Designing a minibinder against a CENP-V/GFA domain-containing protein

The target is a CENP-V/GFA domain-containing protein from unclassified Paracoccaceae.

Target sequence: MTKLAGSCQCGSITFSSELEPMFVNQCNCERCRKMFGVVQASAIFADHEVEFNGEPSIYTFEGGSGGKIHAHFCPICATKTHFYADALDGLVGIVLGTIDDNHKYPPNSEIFTNYKLNWLKDNGCITESFEEAAVYERLEKVIKSLEDRDIL

Starting binder sequence: SDAGLSPSERAAKKKLKRKVKKLIYEYAAKYLAIKAAGDKSFNPEEFMANMDKELDKILADVLKNQSPAFRARQRQNSHIAVHAGMHNYLV

Co-folded model of the target and the binder:
């Protein structure tokens, strides 16, 4: 039974899943701002959990940790729909804004807050904020989500 | 879920989850130490390849008496778990 579906702006690329995201993260880095406008909010899945249709184009760039990221986008409407990281094969990140009922999946963590636009403070849904990609407390939340999903 | 698992499979799955969780915390600590040291030779793909090798050792040890199908499923889940656990460090 489908729990989540979405598309690029024009509908040429679509996706669906029977699961909710493992977690939703907001990245505040300058690179993501240039690519996505303000921030990048991503819903993280195992790749096999999501069915994609359509033929995206790919833009490859270096992420904040130095690894390669492959952003998939619609060649017709330019919407970035999902991405893969070479360091993290088997996972896919779905651009939150492309999910139909995205209000159901607010980011509950954020990274690279030392680059965060100052007018984005205090949105009420972020409960953990990290100046860079890595702090100890963040890991407990991800672990709990994986346990609830019976992956861990 | 444990539904349909033999007692041996349930015990192995439980032991595996404890060891994989420990591995994730260990590698998170390793990453933070590397970052604090300012090591410019850091390569996130190589770092994760090393973590995957340690995972393979855990899988081989814990699942040695289990069926190929059970081992394959546990490997897939464990791989997803370690990569998801490290996601926000390595993007």
């Amino acid at each position: 039974m489908t729990k989540l579906a979405g598309s690029c702006q024009c509908g040429s690329i679509t996706f669906s899943s029977e699961l909710e995201p493992m977690f939703v993260n907001q990245c505040n880095c300058e690179r993501c701002r240039k690519m996505f406008g303000v921030v990048q909010a991503s819903a993280i899945f195992a790749d096999h959990e999501v069915e994609f249709n359509g033929e995206p184009s790919i833009y490859t760039f270096e992420g904040g940790s130095g690894g390669k990221i492959h952003a998939h986008f619609c060649p017709i409407c330019a919407t970035k729909t999902h991405f893969y990281a070479d360091a993290l094969d088997g996972l896919v990140g779905i651009v939150l804004g492309t999910i139909d009922d995205n209000h159901k999946y607010p980011p509950n963590s954020e990274i690279f807050t030392n680059y965060k636009l100052n007018w984005l403070k205090d949105n009420g849904c972020i409960t953990e904020s990290f100046e860079e990609a890595a702090v100890y407390e963040r890991l407990e939340k991800v672990i709990k989500s994986l346990e609830d999903r019976d992956i861990l | 879920s444990d539904a349909g698992l033999s007692p041996s499979e349930r015990a192995a799955k439980k032991k595996l989850k404890r060891k994989v969780k420990k591995l994730i915390y260990e590698y998170a600590a390793k990453y933070l130490a590397i970052k604090a040291a300012g090591d410019k030779s850091f390569n996130p793909e190589e770092f994760m390849a090393n973590m995957d090798k340690e995972l393979d050792k855990i899988l081989a040890d814990v699942l040695k008496n289990q069926s190929p199908a059970f081992r394959a499923r546990q490997r897939q889940n464990s791989h997803i778990a370690v990569h998801a656990g490290m996601h926000n460090y390595l993007v």

All structures and mutation outcomes here are computed predictions, not measurements.

Problem: The starting design is the first incumbent, the design to beat. What happens when its helix 1 receives K17F and L32W?

Solution: The modelled interface deteriorates sharply. Binder Lys17 forms a salt bridge with target Asp150 and a hydrogen bond to the backbone of target Leu152. Phenylalanine can make neither, though it rests against target Glu147 and Leu152. Binder Trp32 gains a contact with target Val135, but either mutation could be responsible for the decline.

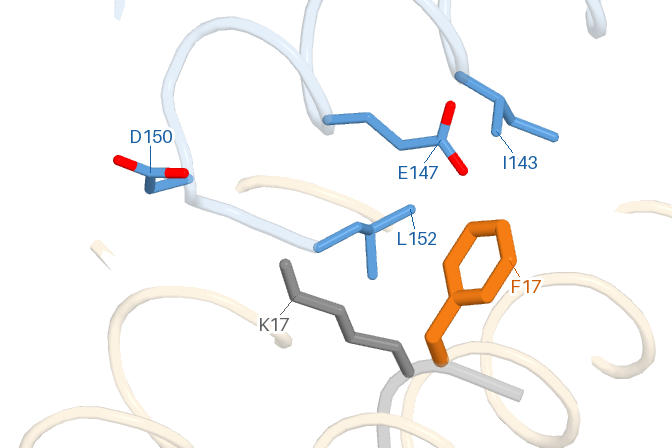
K17F, with the old side chain in gray, the new one in orange, and target Ile143, Glu147, Asp150 and Leu152 in blue. The close-ups each come from a single predicted structure, whose polar contacts are dashed; the description keeps to bonds found in a majority of the models.

Problem: How does V91I, at the binder's C-terminus, compare with the incumbent?

Solution: It is predicted to be harmless but no real help, so the incumbent stays. The hydrogen bond to target Gly64 joins two backbones and survives the swap. The longer side chain also reaches target Ile69 and Phe83, without evident benefit.

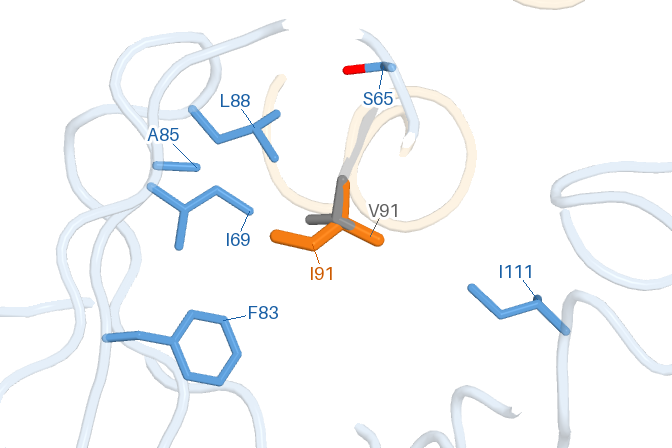
V91I among target Ser65, Ile69, Phe83 and Leu88.

Problem: What follows from pairing K21H in helix 1 with H79R in helix 3?

Solution: The pair is predicted to impair binding. Binder position 21 still touches target Ile143 but loses its salt bridge to Glu147, as expected of the shorter, mostly neutral histidine. Binder position 79 trades hydrogen bonds with target Asp89 for a salt bridge. The two effects cannot be separated.

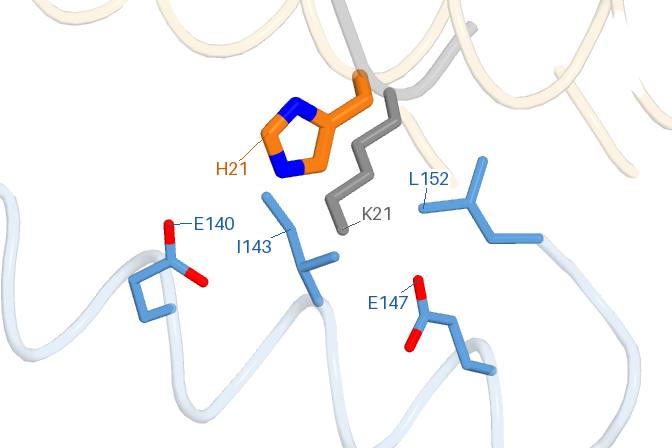
K21H beside target Glu140, Ile143, Glu147 and Leu152.

Problem: What does N88W do in helix 3?

Solution: This mutation is computed to be unfavorable. Binder Asn88 hydrogen-bonds to target Asn25 and lies against Ile111. Tryptophan spreads over target Phe23, Asn25, Ser109 and Arg138 but gives up the bond, suggesting that this partly polar site prefers a compact amide to a broad ring.

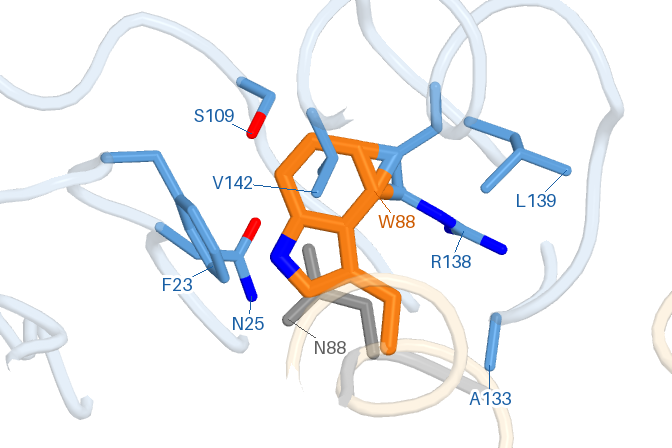
N88W with target Phe23, Asn25, Ser109 and Arg138.

Problem: One residue along, how does Y89V fare?

Solution: It is predicted to be harmful. Binder Tyr89 hydrogen-bonds to the backbone of target Val135 and leans on Arg138. Valine merely touches Val135, and probably lacks the reach and polar group this position uses.

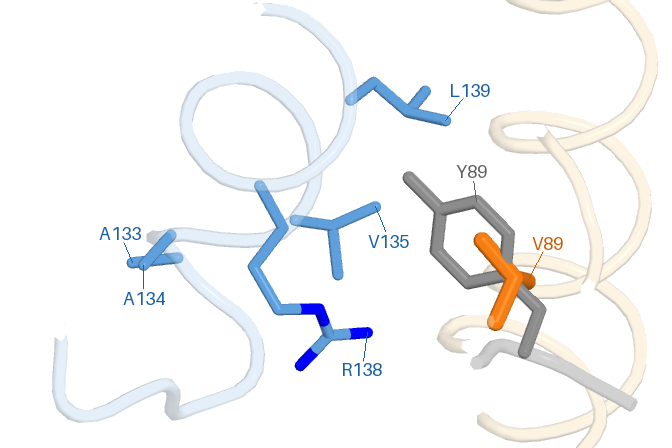
Y89V near target Val135, Arg138 and Leu139.

Problem: Suppose a variant combines K21R in helix 1 with G85E in helix 3. What results?

Solution: The modelled interface deteriorates. Binder Arg21 keeps the salt bridge to target Glu147 and adds Glu140, while binder Glu85 pairs with target Arg138. However, that glutamate also presses against hydrophobic target Leu139 and Val142, which glycine only grazes, and binder Ile24 and Tyr25 lose target Ile143. Disturbed packing may outweigh the new charge pairs.

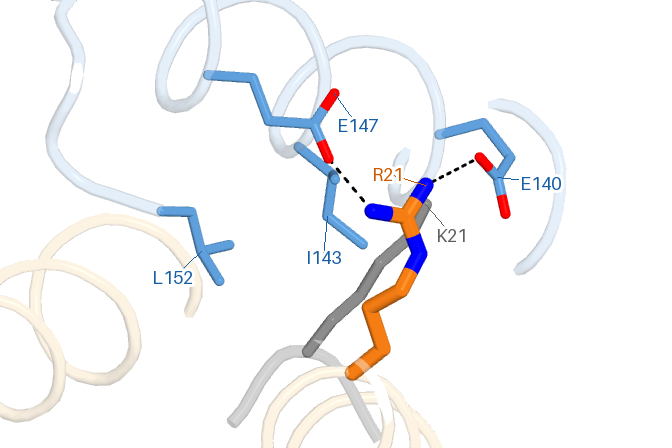
K21R facing target Glu140, Ile143 and Glu147.

Problem: What is the effect of P44Q in helix 2?

Solution: It is computed to be strongly unfavorable. Binder Pro44 nestles against target Ser65, Gly66 and Gly67. Glutamine instead hydrogen-bonds to Ser65 and touches target Ala87, while neighboring binder Glu45 loses its bond to the backbone of target Lys68. The rigid proline ring probably helps seat this helix on the glycine-rich stretch.

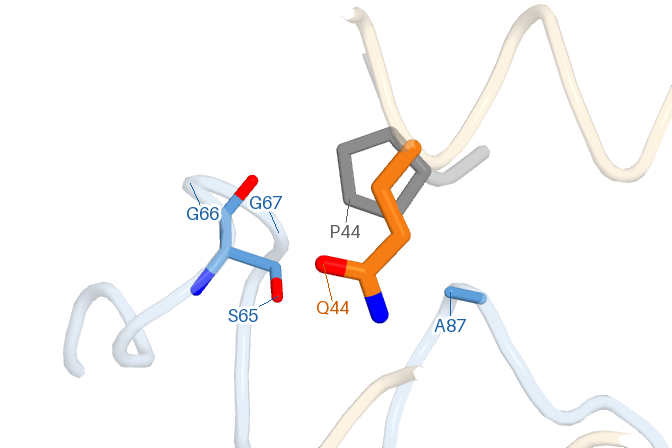
P44Q against target Ser65, Gly66, Gly67 and Ala87.

Problem: F42Y adds a hydroxyl in the loop before helix 2. Does it matter?

Solution: The mutation is predicted to impair binding. Either ring only brushes target Ser65, so the direct contacts do not explain the result. Elsewhere, binder Tyr25 loses target Ile143 and binder Glu45 loses its bond to target Lys68, hinting at an indirect effect.

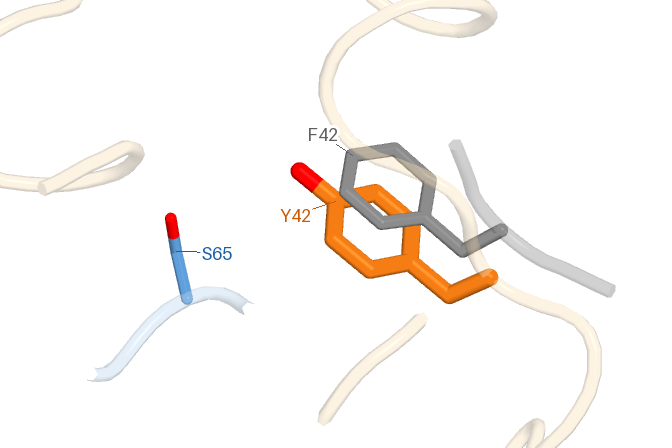
F42Y next to target Ser65.

Problem: What about S1Y, at the binder's N-terminus?

Solution: Tyrosine here is predicted to be harmful. Binder Ser1 makes a backbone hydrogen bond to target Asp150, whereas Tyr1 finds no lasting partner. A side chain can apparently affect even a bond made by the backbone.

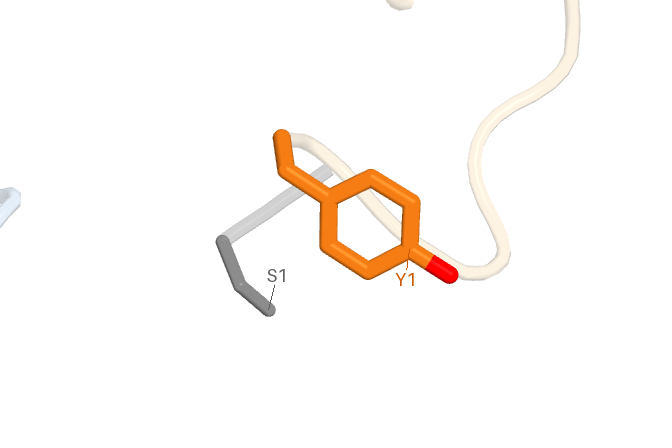
S1Y, with the old binder laid onto the new pose and no target residue close enough to draw.

Problem: How does the design respond to I24M in helix 1?

Solution: The modelled interface improves, and this variant becomes the incumbent. Both side chains lie against target Leu139 and Ile143. Farther along the helix, binder Leu32 and Lys35 gain contact with target Phe130, although binder Lys17 loses its salt bridge to target Asp150. Flexible, unbranched methionine may let the helix settle better on the same hydrophobic patch.

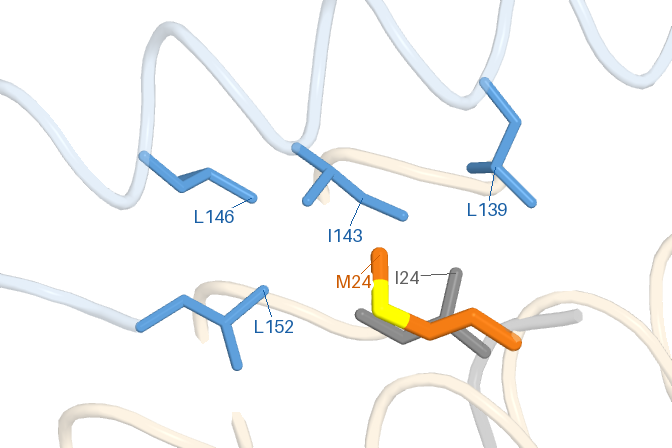
I24M with target Leu139, Ile143, Leu146 and Leu152.

Problem: With Met24 carried forward, what does A84L do in helix 3?

Solution: It is predicted to impair binding severely. Binder Ala84 fits against target Leu91 and Leu146. Leucine additionally reaches target Met22, Phe23, Ile44 and Val142, but binder Leu32 and Lys35 come off target Phe130. The extra bulk may act as a wedge that shifts the binder.

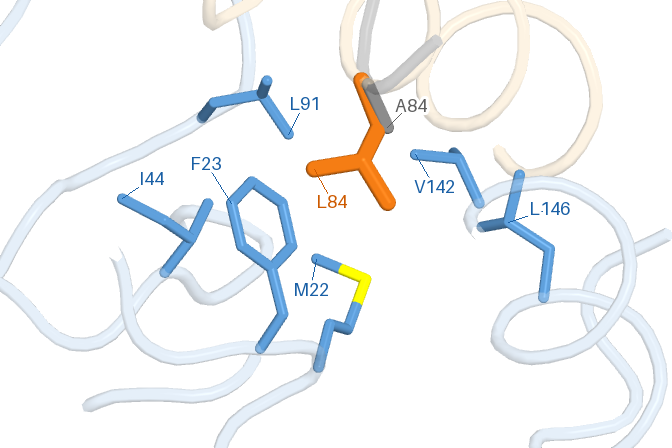
A84L amid target Met22, Phe23, Ile44, Leu91, Val142 and Leu146.

Problem: How does L90H, at the end of helix 3, turn out?

Solution: The change is computed to be unfavorable. Binder Leu90 makes a hydrophobic contact with target Leu88, while the more polar histidine only skims target Ser65 and Ala87. Losing that contact is a plausible cause, and binder Glu45 also loses its bond to target Lys68.

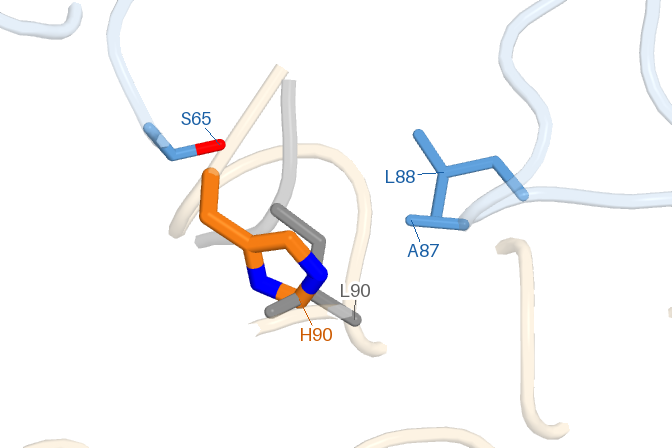
L90H near target Ser65, Ala87 and Leu88.

Problem: What comes of A28V in helix 1 together with H87N in helix 3?

Solution: Together they are predicted to be harmful. Binder His87 touches target Phe23, Ile44 and Leu88, and the smaller asparagine misses Ile44. Binder Ala28 hardly reaches target Val135, whereas valine meets Tyr136, and binder Leu32 and Lys35 leave target Phe130. Either mutation could carry the cost.

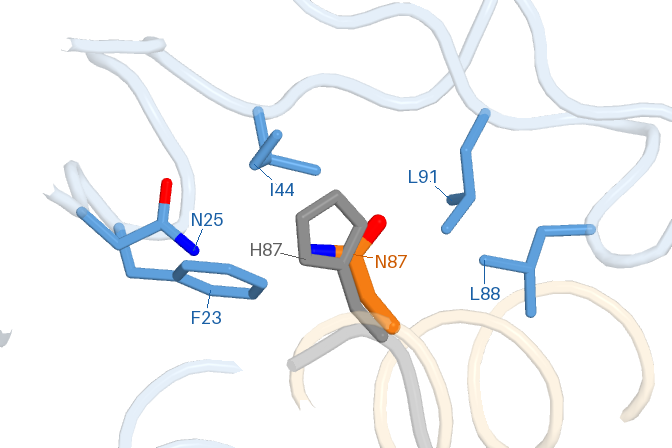
H87N among target Phe23, Ile44, Leu88 and Leu91.

Problem: What if M24I restores the original isoleucine while N88D places an acid in helix 3?

Solution: The modelled interface deteriorates. Binder Asp88 keeps the hydrogen bond to target Asn25 and forms a salt bridge with Arg138, but loses asparagine's bond to Ser109 and contact with Ile111. Binder Ile24 still touches target Leu139 and Ile143. Since the reversion undoes an earlier gain, the aspartate's own effect is uncertain.

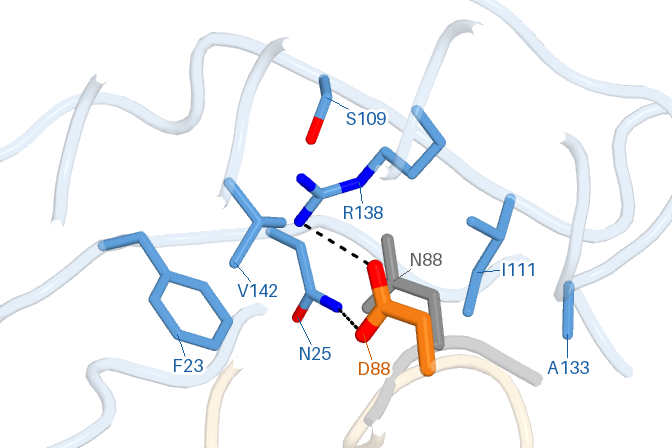
N88D with target Asn25, Ser109, Ile111 and Arg138.

Problem: How does a variant with F42I in the loop and H83K in helix 3 compare?

Solution: It is predicted to improve binding, and both mutations join Met24 in the incumbent. Binder Lys83 preserves histidine's packing against target Leu88 and Leu91, presumably through its long carbon chain, but drops the bond to the backbone of target Asp89. Binder Ile42, like phenylalanine, scarcely meets target Ser65, while nearby binder Pro44 regains target Gly67. These contacts do not clearly explain the gain, and neither mutation can claim it alone.

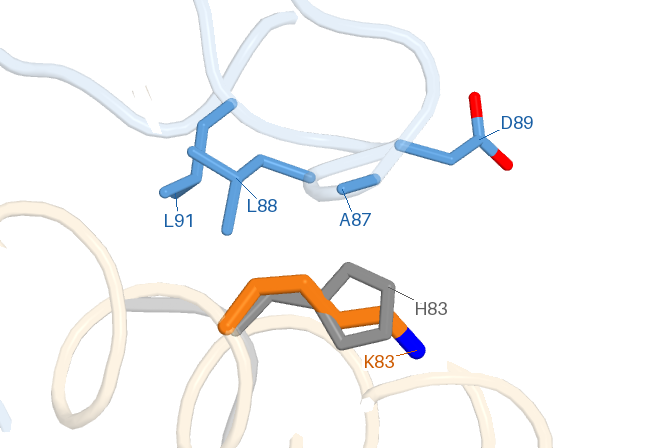
H83K beside target Ala87, Leu88, Asp89 and Leu91.

Problem: On this new incumbent, what does M24L do?

Solution: Leucine is computed to be unfavorable. It touches target Leu139 and Ile143 just as methionine does, so the partners offer no explanation. With isoleucine also behind methionine, the site seems to prefer an unbranched chain.

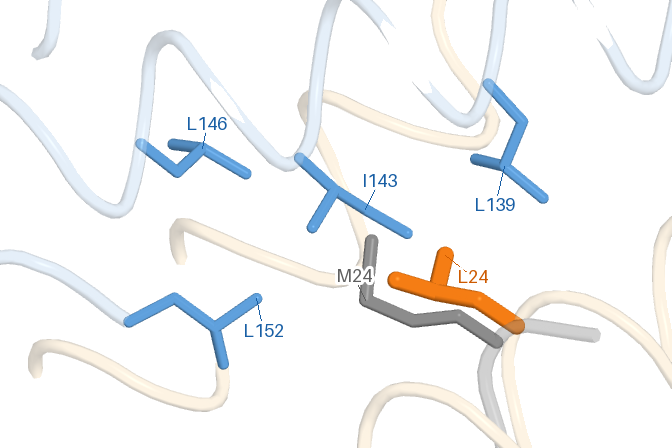
M24L facing target Leu139, Ile143, Leu146 and Leu152.

Problem: What is the outcome of Y25F in helix 1 plus A81V in helix 3?

Solution: The combination is predicted to be very harmful. Binder Phe25 retains tyrosine's contacts with target Tyr136, Leu139 and Ile143 and adds Glu140. Binder Val81 presses on target Leu146, Ile151 and Leu152, which alanine only grazes, while binder Ile80 and Ala84 lose target Ile151 and Leu91, respectively. Crowding under helix 3 is plausible, but the missing hydroxyl may also matter.

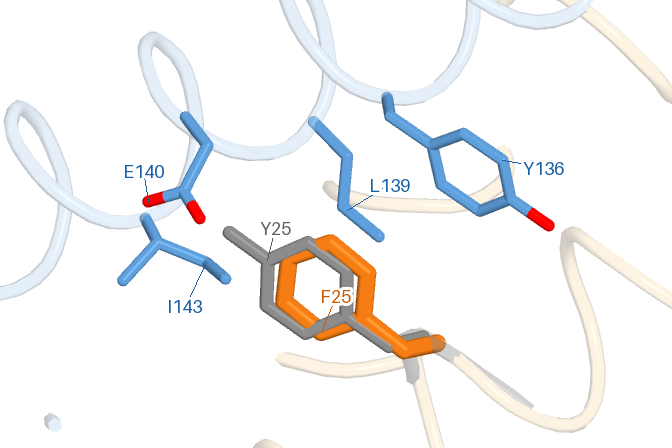
Y25F against target Tyr136, Leu139, Glu140 and Ile143.

Problem: What happens when M24W and N88F put aromatic rings in helices 1 and 3?

Solution: The modelled interface deteriorates greatly. Binder Trp24 extends beyond target Leu139 and Ile143 to Leu146 and Leu152. Binder Phe88 gains target Phe23 and Val142 but forfeits asparagine's hydrogen bonds to Asn25, Ser109 and Arg138. Binder Tyr31, Leu32 and Lys35 all lose target Phe130. Excess bulk and lost polar bonds may both contribute.

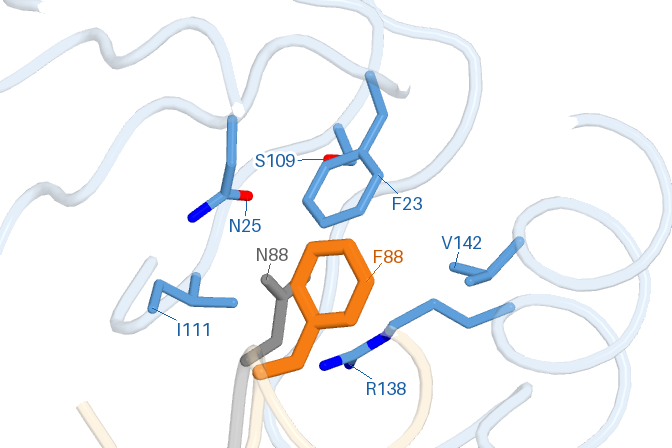
N88F with target Phe23, Asn25, Ser109, Arg138 and Val142.

The best design overall carries I24M, F42I and H83K. Its interface is confidently predicted and is computed to be far more favorable than that of the starting design.

Final binder sequence: SDAGLSPSERAAKKKLKRKVKKLMYEYAAKYLAIKAAGDKSINPEEFMANMDKELDKILADVLKNQSPAFRARQRQNSHIAVKAGMHNYLV

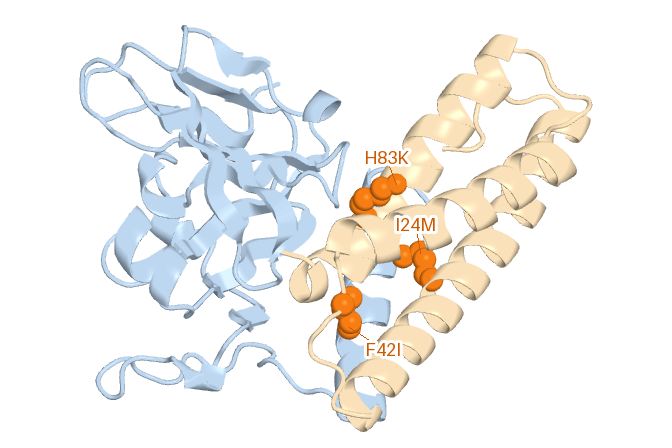
The final complex, with the target in pale blue, the binder in pale orange, and the side chains changed by I24M, F42I and H83K as orange spheres.

Against this target, the predictions favor a close fit over added bulk. In binder helix 1, they favor flexible Met24 on target Leu139 and Ile143. The best model also sets binder Tyr25 on that patch, Tyr31, Leu32 and Lys35 on target Phe130, and lysines 13, 17 and 21 opposite acidic target Glu147 and Asp150, though no single mutation isolates those roles. Serine is preferred to tyrosine at the binder's N-terminus, and in helix 2 compact Pro44 suits target Ser65 to Gly67.

In binder helix 3, the predictions favor small Ala84, the hydrogen-bonding amide of Asn88 among target Asn25, Ser109 and Arg138, aromatic Tyr89 near target Val135, and hydrophobic Leu90 on target Leu88. Support for keeping binder Ala81, Gly85 and His87 comes only from paired mutations, as does support for Lys83 with Ile42. The predictions argue against enlarging the small residues on this helix face, replacing Asn88 with a ring, or assuming that an extra contact or salt bridge makes a better design.